The target, a four-helix bundle copper-binding protein from Bacteroidota: MKNEATEKAILACLSCMRACNWCASECIRMANADHVGCVEKCLDCAAICTMCAEFLSRDSSFGKPVMVLCAEICTACAEECEKHAHHHEHCRICAEACRACAEACRA

The starting antibody Fv: VH: QVQLQESGAELVRPGASVKLSCKASGYTFTDYITNWVKQRPGQGLEWIGNIGLSDGETNYNQKFKDKATLTVDKSSNTAYIQLSSPTSEDSAVYYCTRRKGPREYWGQGTTLTVSA VL: DIQLTQSPALMSASPGEKVTMTCSASSSVVFMYWYQQKPRSSPKPWIYLTLLLNSGVPARFSGSGSGTSYSLTISSMEAEDAATYYCQQRENPPQTFGGGTKLELK

Backbone model:
Amino acid sequence: MKNEATEKAILACLSCMRACNWCASECIRMANADHVGCVEKCLDCAAICTMCAEFLSRDSSFGKPVMVLCAEICTACAEECEKHAHHHEHCRICAEACRACAEACRA
Amino acid sequence: QVQLQESGAELVRPGASVKLSCKASGYTFTDYITNWVKQRPGQGLEWIGNIGLSDGETNYNQKFKDKATLTVDKSSNTAYIQLSSPTSEDSAVYYCTRRKGPREYWGQGTTLTVSA
Amino acid sequence: DIQLTQSPALMSASPGEKVTMTCSASSSVVFMYWYQQKPRSSPKPWIYLTLLLNSGVPARFSGSGSGTSYSLTISSMEAEDAATYYCQQRENPPQTFGGGTKLELK
């Protein structure tokens, strides 16, 4: 059985992967050049969160280095999404998920 | 620790405009969205709207757009809700909430009673 | 507006029983949020992003679901879990709450 911290990190990564793919999709549909940075960060974040969840699920010896990178990418994504959070719920929710994931990966 | 301090209970007569406040403390000042939520006994929770602290921009639940006016005072880190022409339907507890990342904070609630 | 229908409106459970309550959305949402409220207290954030427990929430709580159907589960009821639980969606303004499920200790 995985410890609670590892299970929390896996769940946070999965939630963040969903939120970032959703946010990227919404930003693309808006077709607003101001959101290109958000799309780029969200796609990177979704990819690293997917990898992080996989490695942690297998107790990979590379789980810890991947968590460090995941936290960095999630933080950058949250900062970008927060620029738009006042007007766009998908950005606000995505930033929330990214912050939760970064926190869980640093624990 | 972040705390949201709401103004005290109010008893008002119908038609007497009322303004409730929500002051945040215990955090570094950043741009926040303050949400307002109404709860009447037995009727659950209703989102009234929100307001951005830095830009003063509002989003209203259409149900409340002619009832509630949301404002902020940046210097005191305080958000306000003003209720126009209150009726007995406006008697409720009013909460303010703010979120930062995964953390969500709620005020203690302000009870508003509109007398007959 | 997205309507959230919680069921049951009222339920009771003995200590140790598994508790499950549901929240149905009138149209699909990506994430659901849950609050616990006890009398004379403000709602407490309980579960966010469908699955994640807020700080201080016991591990016996879990959230699940997608689309239009979401659930909150308590694996083993404890006396302190007696409260009213509300679901919320935030992604489609106006933000809306369910009508609540009151959970009583049997």

The site is helical and draws on two stretches of the target: an early one including L11, A12, R18, A19 and W22, and a late one from H86 to E103. The light chain spans both, while the heavy chain meets the late one. Residues are numbered sequentially along each chain, not by an antibody scheme.

All structures, and all verdicts on whether an edit helps or harms binding, come from computation rather than measurement. Each round edits the parent, the best design so far.

Round 1 makes light-chain Y33→R/L49→Y, and predicted affinity is far lower. In the parent, Y33 hydrogen-bonds to target E96, and L49 lies against target E96 and A97. The variant cannot be placed reliably. Arginine might seem a natural partner for glutamate, but losing the ring or crowding the neighboring position may outweigh that attraction.

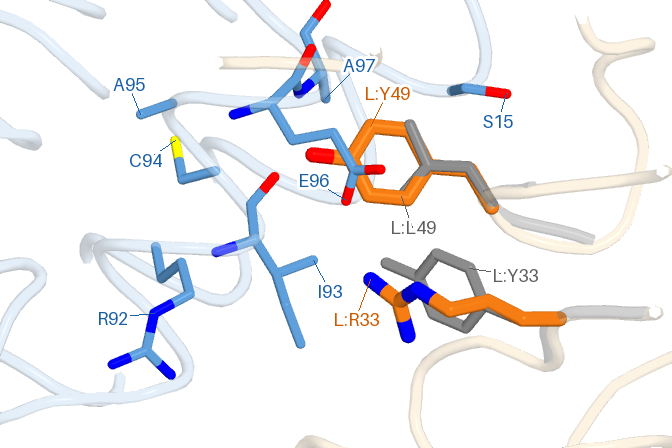
Light-chain Y33→R/L49→Y laid onto the parent's pose near target E96 and A97, with old side chains gray, new ones orange and target residues blue. Dashes in these pictures mark polar contacts in a single prediction; a bond that most other predictions lack is treated as absent in the text.

Round 2, heavy-chain R103→K with light-chain V30→Q/E91→F, is computed to be highly unfavorable. The parent's R103, in CDR-H3, forms a salt bridge with target E103, while V30 and E91 both rest on target W22. No dependable pose emerges, so the loss cannot be traced to any one edit.

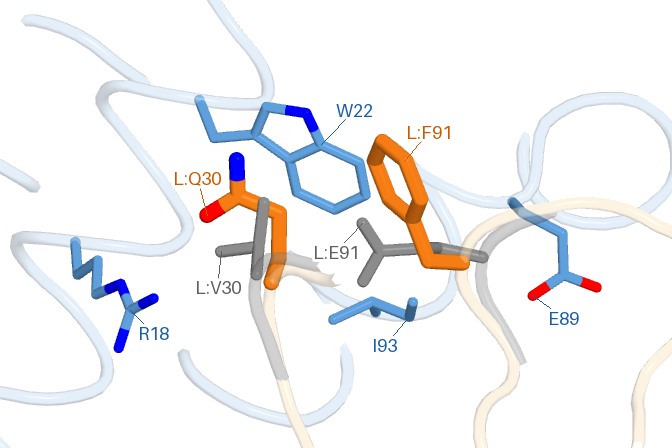
Light-chain V30→Q/E91→F beside target R18, W22, E89 and I93.

Round 3 pairs heavy-chain I33→V with light-chain F31→Y. Predicted affinity decreases sharply. I33 touches target H86, and F31 nestles among target R18, A19, W22 and I93. The edits only remove a methyl group and add a hydroxyl, yet the binding geometry becomes uncertain, and the contacts do not say why.

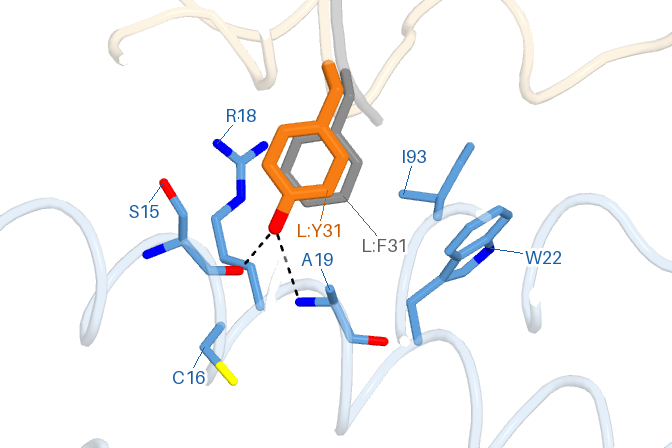
Light-chain F31→Y among target R18, A19, W22 and I93.

In round 4, heavy-chain I33→T/R103→D is inferior by the score. Threonine keeps the contact with target H86 and adds a hydrogen bond to target R92. Aspartate, however, gives up the salt bridge to target E103 and finds no lasting partner. Reversing the charge opposite an acidic residue is the likelier cause.

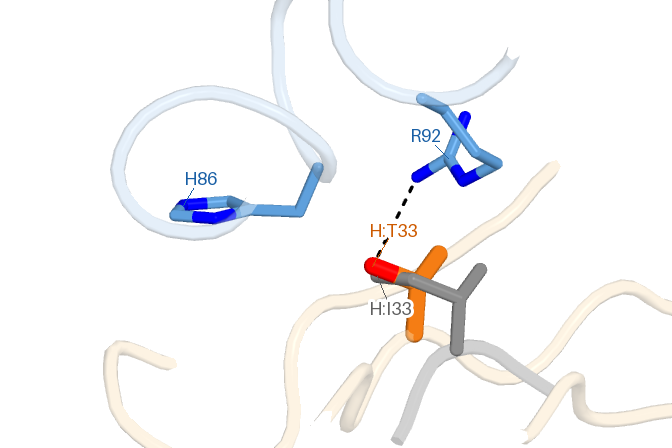
Heavy-chain I33→T beside target H86 and R92.

Round 5 combines heavy-chain P102→G with light-chain Y33→F, and predicted affinity falls steeply. The proline sits against target R99 and A100; glycine removes that surface and loosens the loop. Phenylalanine lacks the hydroxyl that bonds to target E96. Either loss could explain why the model finds no convincing pose.

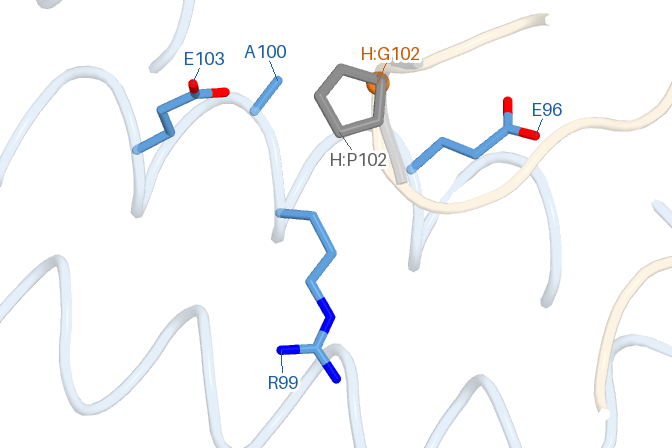
Heavy-chain P102→G near target R99 and A100.

Round 6 tries heavy-chain P102→L alone. It is far inferior by the score, again without a trustworthy pose. Leucine could supply a hydrophobic surface for target R99 and A100, so the result suggests that proline's compact shape or its restraint of the backbone is what matters.

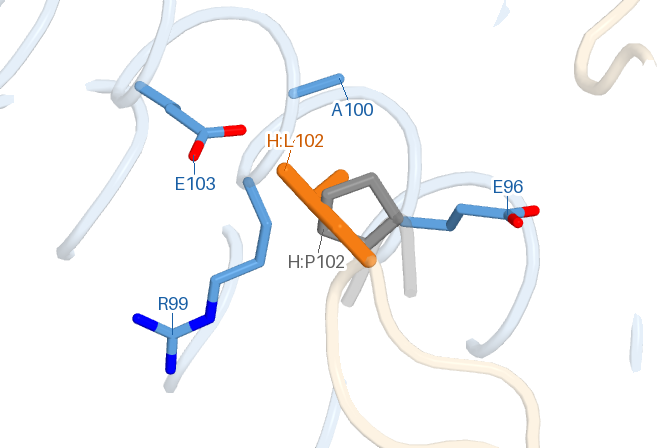
Heavy-chain P102→L facing target R99 and A100.

With heavy-chain G101→Y and light-chain L52→V in round 7, predicted affinity is much lower. The parent's G101 only grazes target E96 and R99, while L52, in CDR-L2, covers target L11 and A12. The variant's placement is unresolved. A large ring may not fit in CDR-H3, and valine may fall short of the hydrophobic patch.

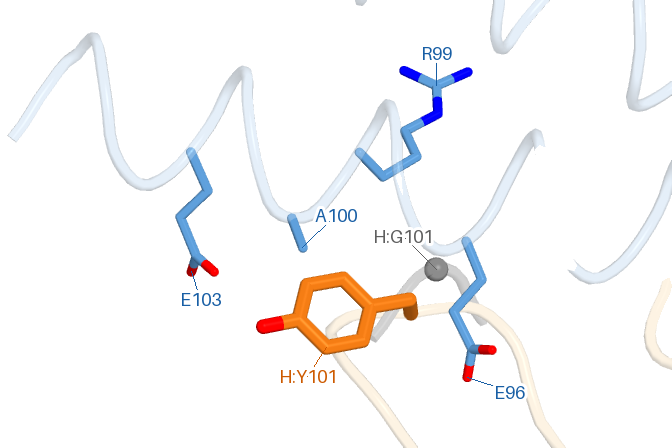
Heavy-chain G101→Y near target E96, R99, A100 and E103.

Round 8 makes heavy-chain G101→H with light-chain L52→E, which is computed to be strongly unfavorable. Again a ring replaces glycine, and now a charge replaces the leucine facing nonpolar target L11 and A12. Both are plausible liabilities, but there is no reliable pose to inspect.

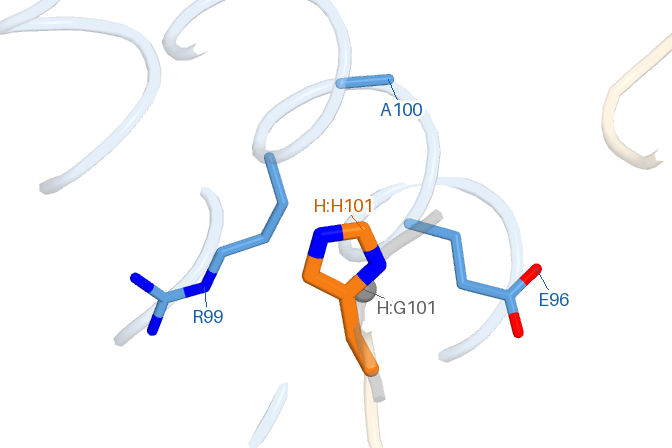
Heavy-chain G101→H near target E96, R99 and A100.

Round 9 brings heavy-chain G52→N/E57→D and light-chain V30→Y, and predicted affinity increases. Asparagine reaches target H86, where glycine had no steady contact. The shorter D57 retains the hydrogen bond to target H87. Y30 preserves the backbone hydrogen bond to target R18 and sets an aromatic side chain against target W22. Fuller packing at both spots may explain the gain, though the credit cannot be divided. This design becomes the parent.

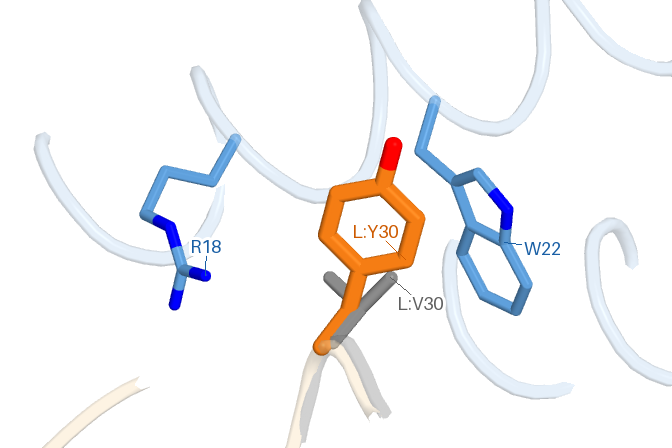
Light-chain V30→Y beside target R18 and W22.

For heavy-chain I33→D in round 10, predicted affinity is higher. Isoleucine merely leaned on target H86. Aspartate keeps that contact, hydrogen-bonds to the histidine and forms a salt bridge with target R92. This single edit suggests that a short acidic side chain suits these polar neighbors better than a hydrocarbon does. D33 is carried forward.

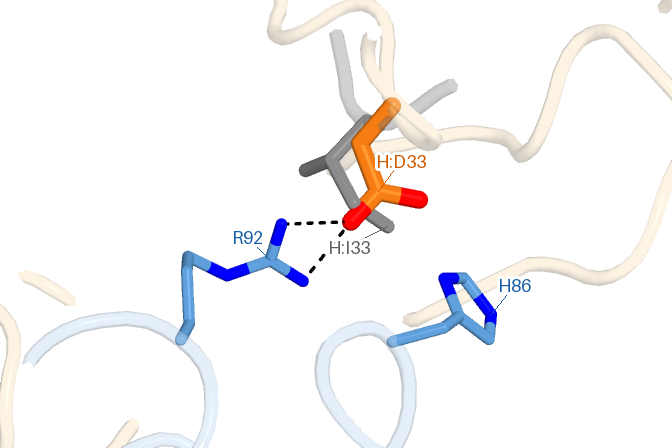
Heavy-chain I33→D beside target H86 and R92.

Round 11, light-chain L52→I, is inferior by the score. Isoleucine still covers target L11 and A12 and even reaches target K8, but neighboring light-chain L51 loses its contact with target L11. Branching closer to the backbone may shift how the loop sits: equal size does not guarantee equal fit.

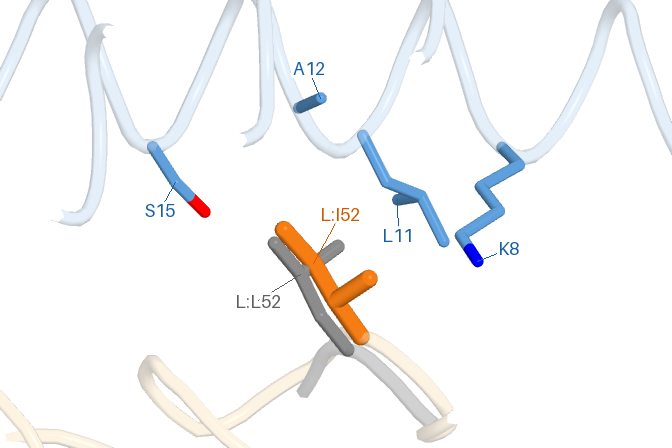
Light-chain L52→I near target K8, L11, A12 and S15.

In round 12, light-chain F31→Y/E91→D, predicted affinity decreases. Tyrosine hydrogen-bonds to the target backbone at S15 and A19, but no longer packs against target R18 and W22. The shortened D91 also scarcely reaches target W22. The new hydrogen bonds apparently do not repay the lost contact with the tryptophan.

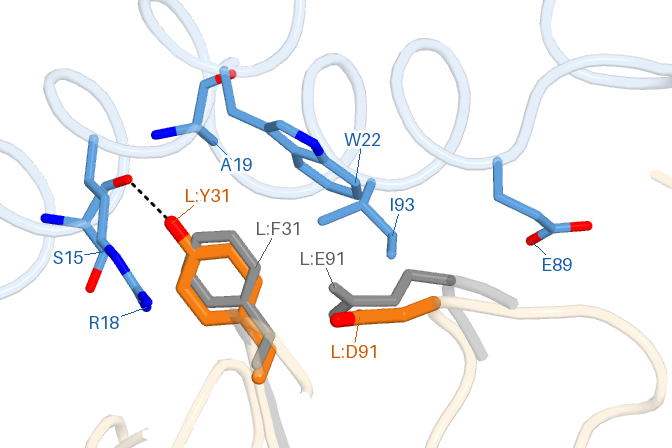
Light-chain F31→Y/E91→D around target S15, A19, W22 and I93.

Round 13 joins heavy-chain G101→A to light-chain Y30→D/L52→V and is computed to be unfavorable. Alanine gains contact with target R99, and aspartate forms a salt bridge with target R18. But position 30 no longer rests on target W22, and valine only brushes target L11 and A12. Lost hydrophobic packing again seems to outweigh a polar gain.

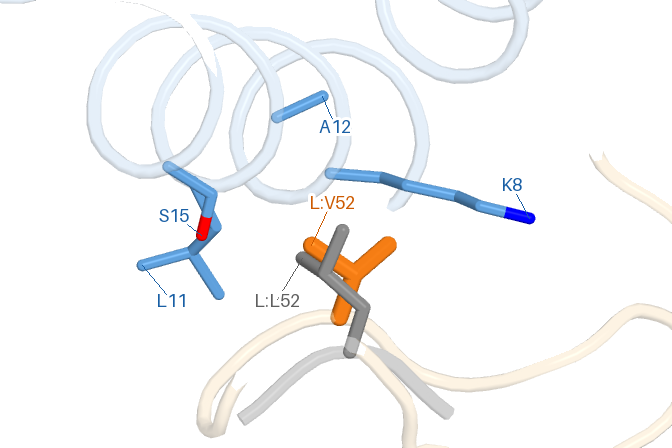
Light-chain L52→V near target K8, L11, A12 and S15.

After heavy-chain D33→P/D57→V in round 14, predicted affinity is lower. Proline touches target R92 but forfeits both the salt bridge and the hydrogen bond to target H86. Valine touches target H87 without the hydrogen bonds that D57 made to both histidines. Heavy-chain N59 also loses its bonds to target H86. Nonpolar contact appears a poor substitute for this polar network.

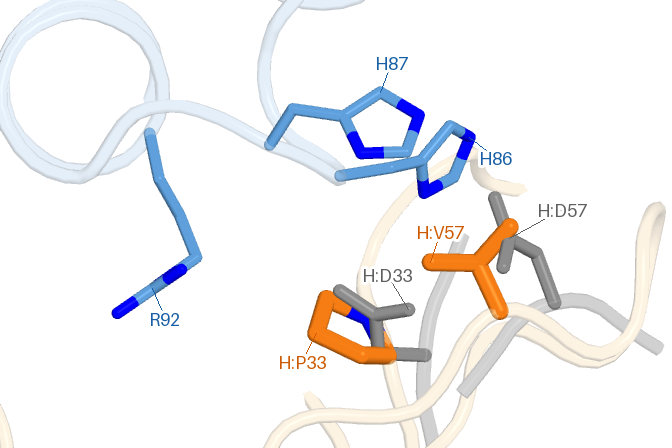
Heavy-chain D33→P/D57→V beside target H86, H87 and R92.

Round 15, light-chain F31→S/L49→F, is far inferior by the score and yields no credible pose. Serine removes the ring lying among target R18, A19, W22 and I93, while phenylalanine adds bulk against target E96 and A97. A cavity at one position or crowding at the other could be responsible.

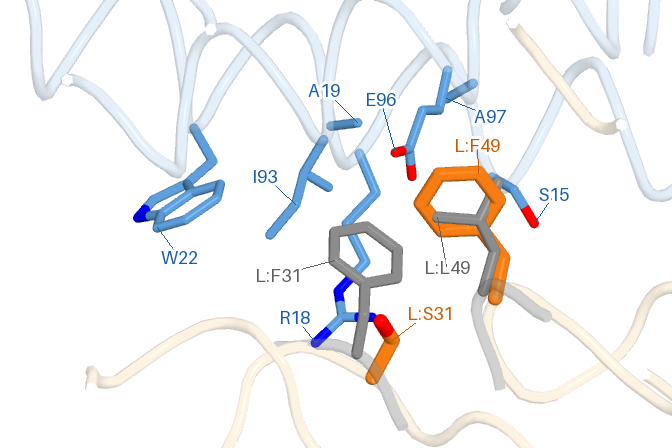
Light-chain F31→S/L49→F near target A19, W22, I93, E96 and A97.

Round 16 makes light-chain L51→V/Q95→Y, and predicted affinity increases. Valine maintains the contact with target L11. Glutamine hardly reached target E89, whereas tyrosine packs against it and forms a hydrogen bond. Elsewhere, heavy-chain D33 loses its salt bridge to target R92, but heavy-chain R99 moves away from that like charge and pairs with target E96. The tyrosine's reach is a plausible source of the gain, though neither edit is tested alone. Both are kept.

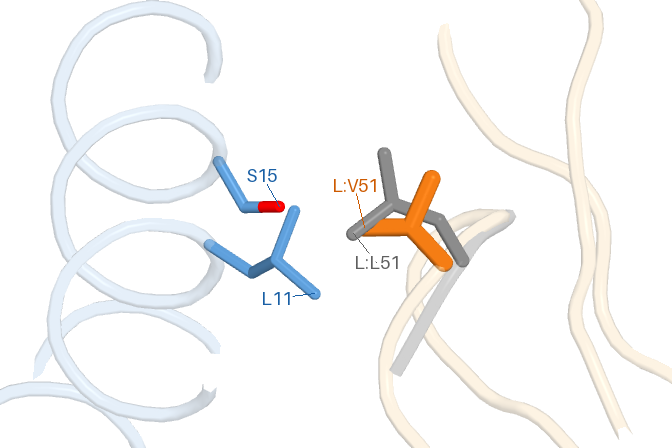
Light-chain L51→V near target L11 and S15.

This design is the best overall, with a confidently modelled interface and far higher predicted affinity than the start. It carries heavy-chain I33→D/G52→N/E57→D and light-chain V30→Y/L51→V/Q95→Y.

The final sequences: VH: QVQLQESGAELVRPGASVKLSCKASGYTFTDYDTNWVKQRPGQGLEWIGNINLSDGDTNYNQKFKDKATLTVDKSSNTAYIQLSSPTSEDSAVYYCTRRKGPREYWGQGTTLTVSA VL: DIQLTQSPALMSASPGEKVTMTCSASSSVYFMYWYQQKPRSSPKPWIYLTVLLNSGVPARFSGSGSGTSYSLTISSMEAEDAATYYCQQRENPPYTFGGGTKLELK

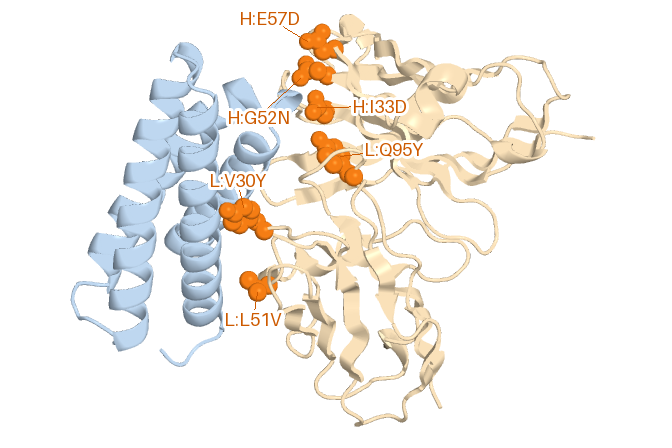
The final complex, with the target pale blue, the binder pale orange and side chains that differ from the start as orange spheres.

Around target H86 and H87, the predictions favor short polar side chains: heavy-chain D33, N52 and D57. On the target's early stretch they favor hydrophobic cover, with light-chain Y30 and the long side chain of E91 on W22, F31 among R18, A19 and I93, and L52 on L11 and A12. Target acids are best met by hydrogen-bond donors or positive charges: light-chain Y95 for E89, light-chain Y33 and heavy-chain R99 for E96, and heavy-chain R103 for E103.

The predictions also favor keeping heavy-chain P102 and light-chain L52, where even single replacements fare worse. With less certainty, since the edits come in combinations, they argue against enlarging heavy-chain G101 or light-chain L49, reversing the charge at heavy-chain 103, removing the polar groups around the target histidines, and trading packing on target W22 for a new hydrogen bond or salt bridge.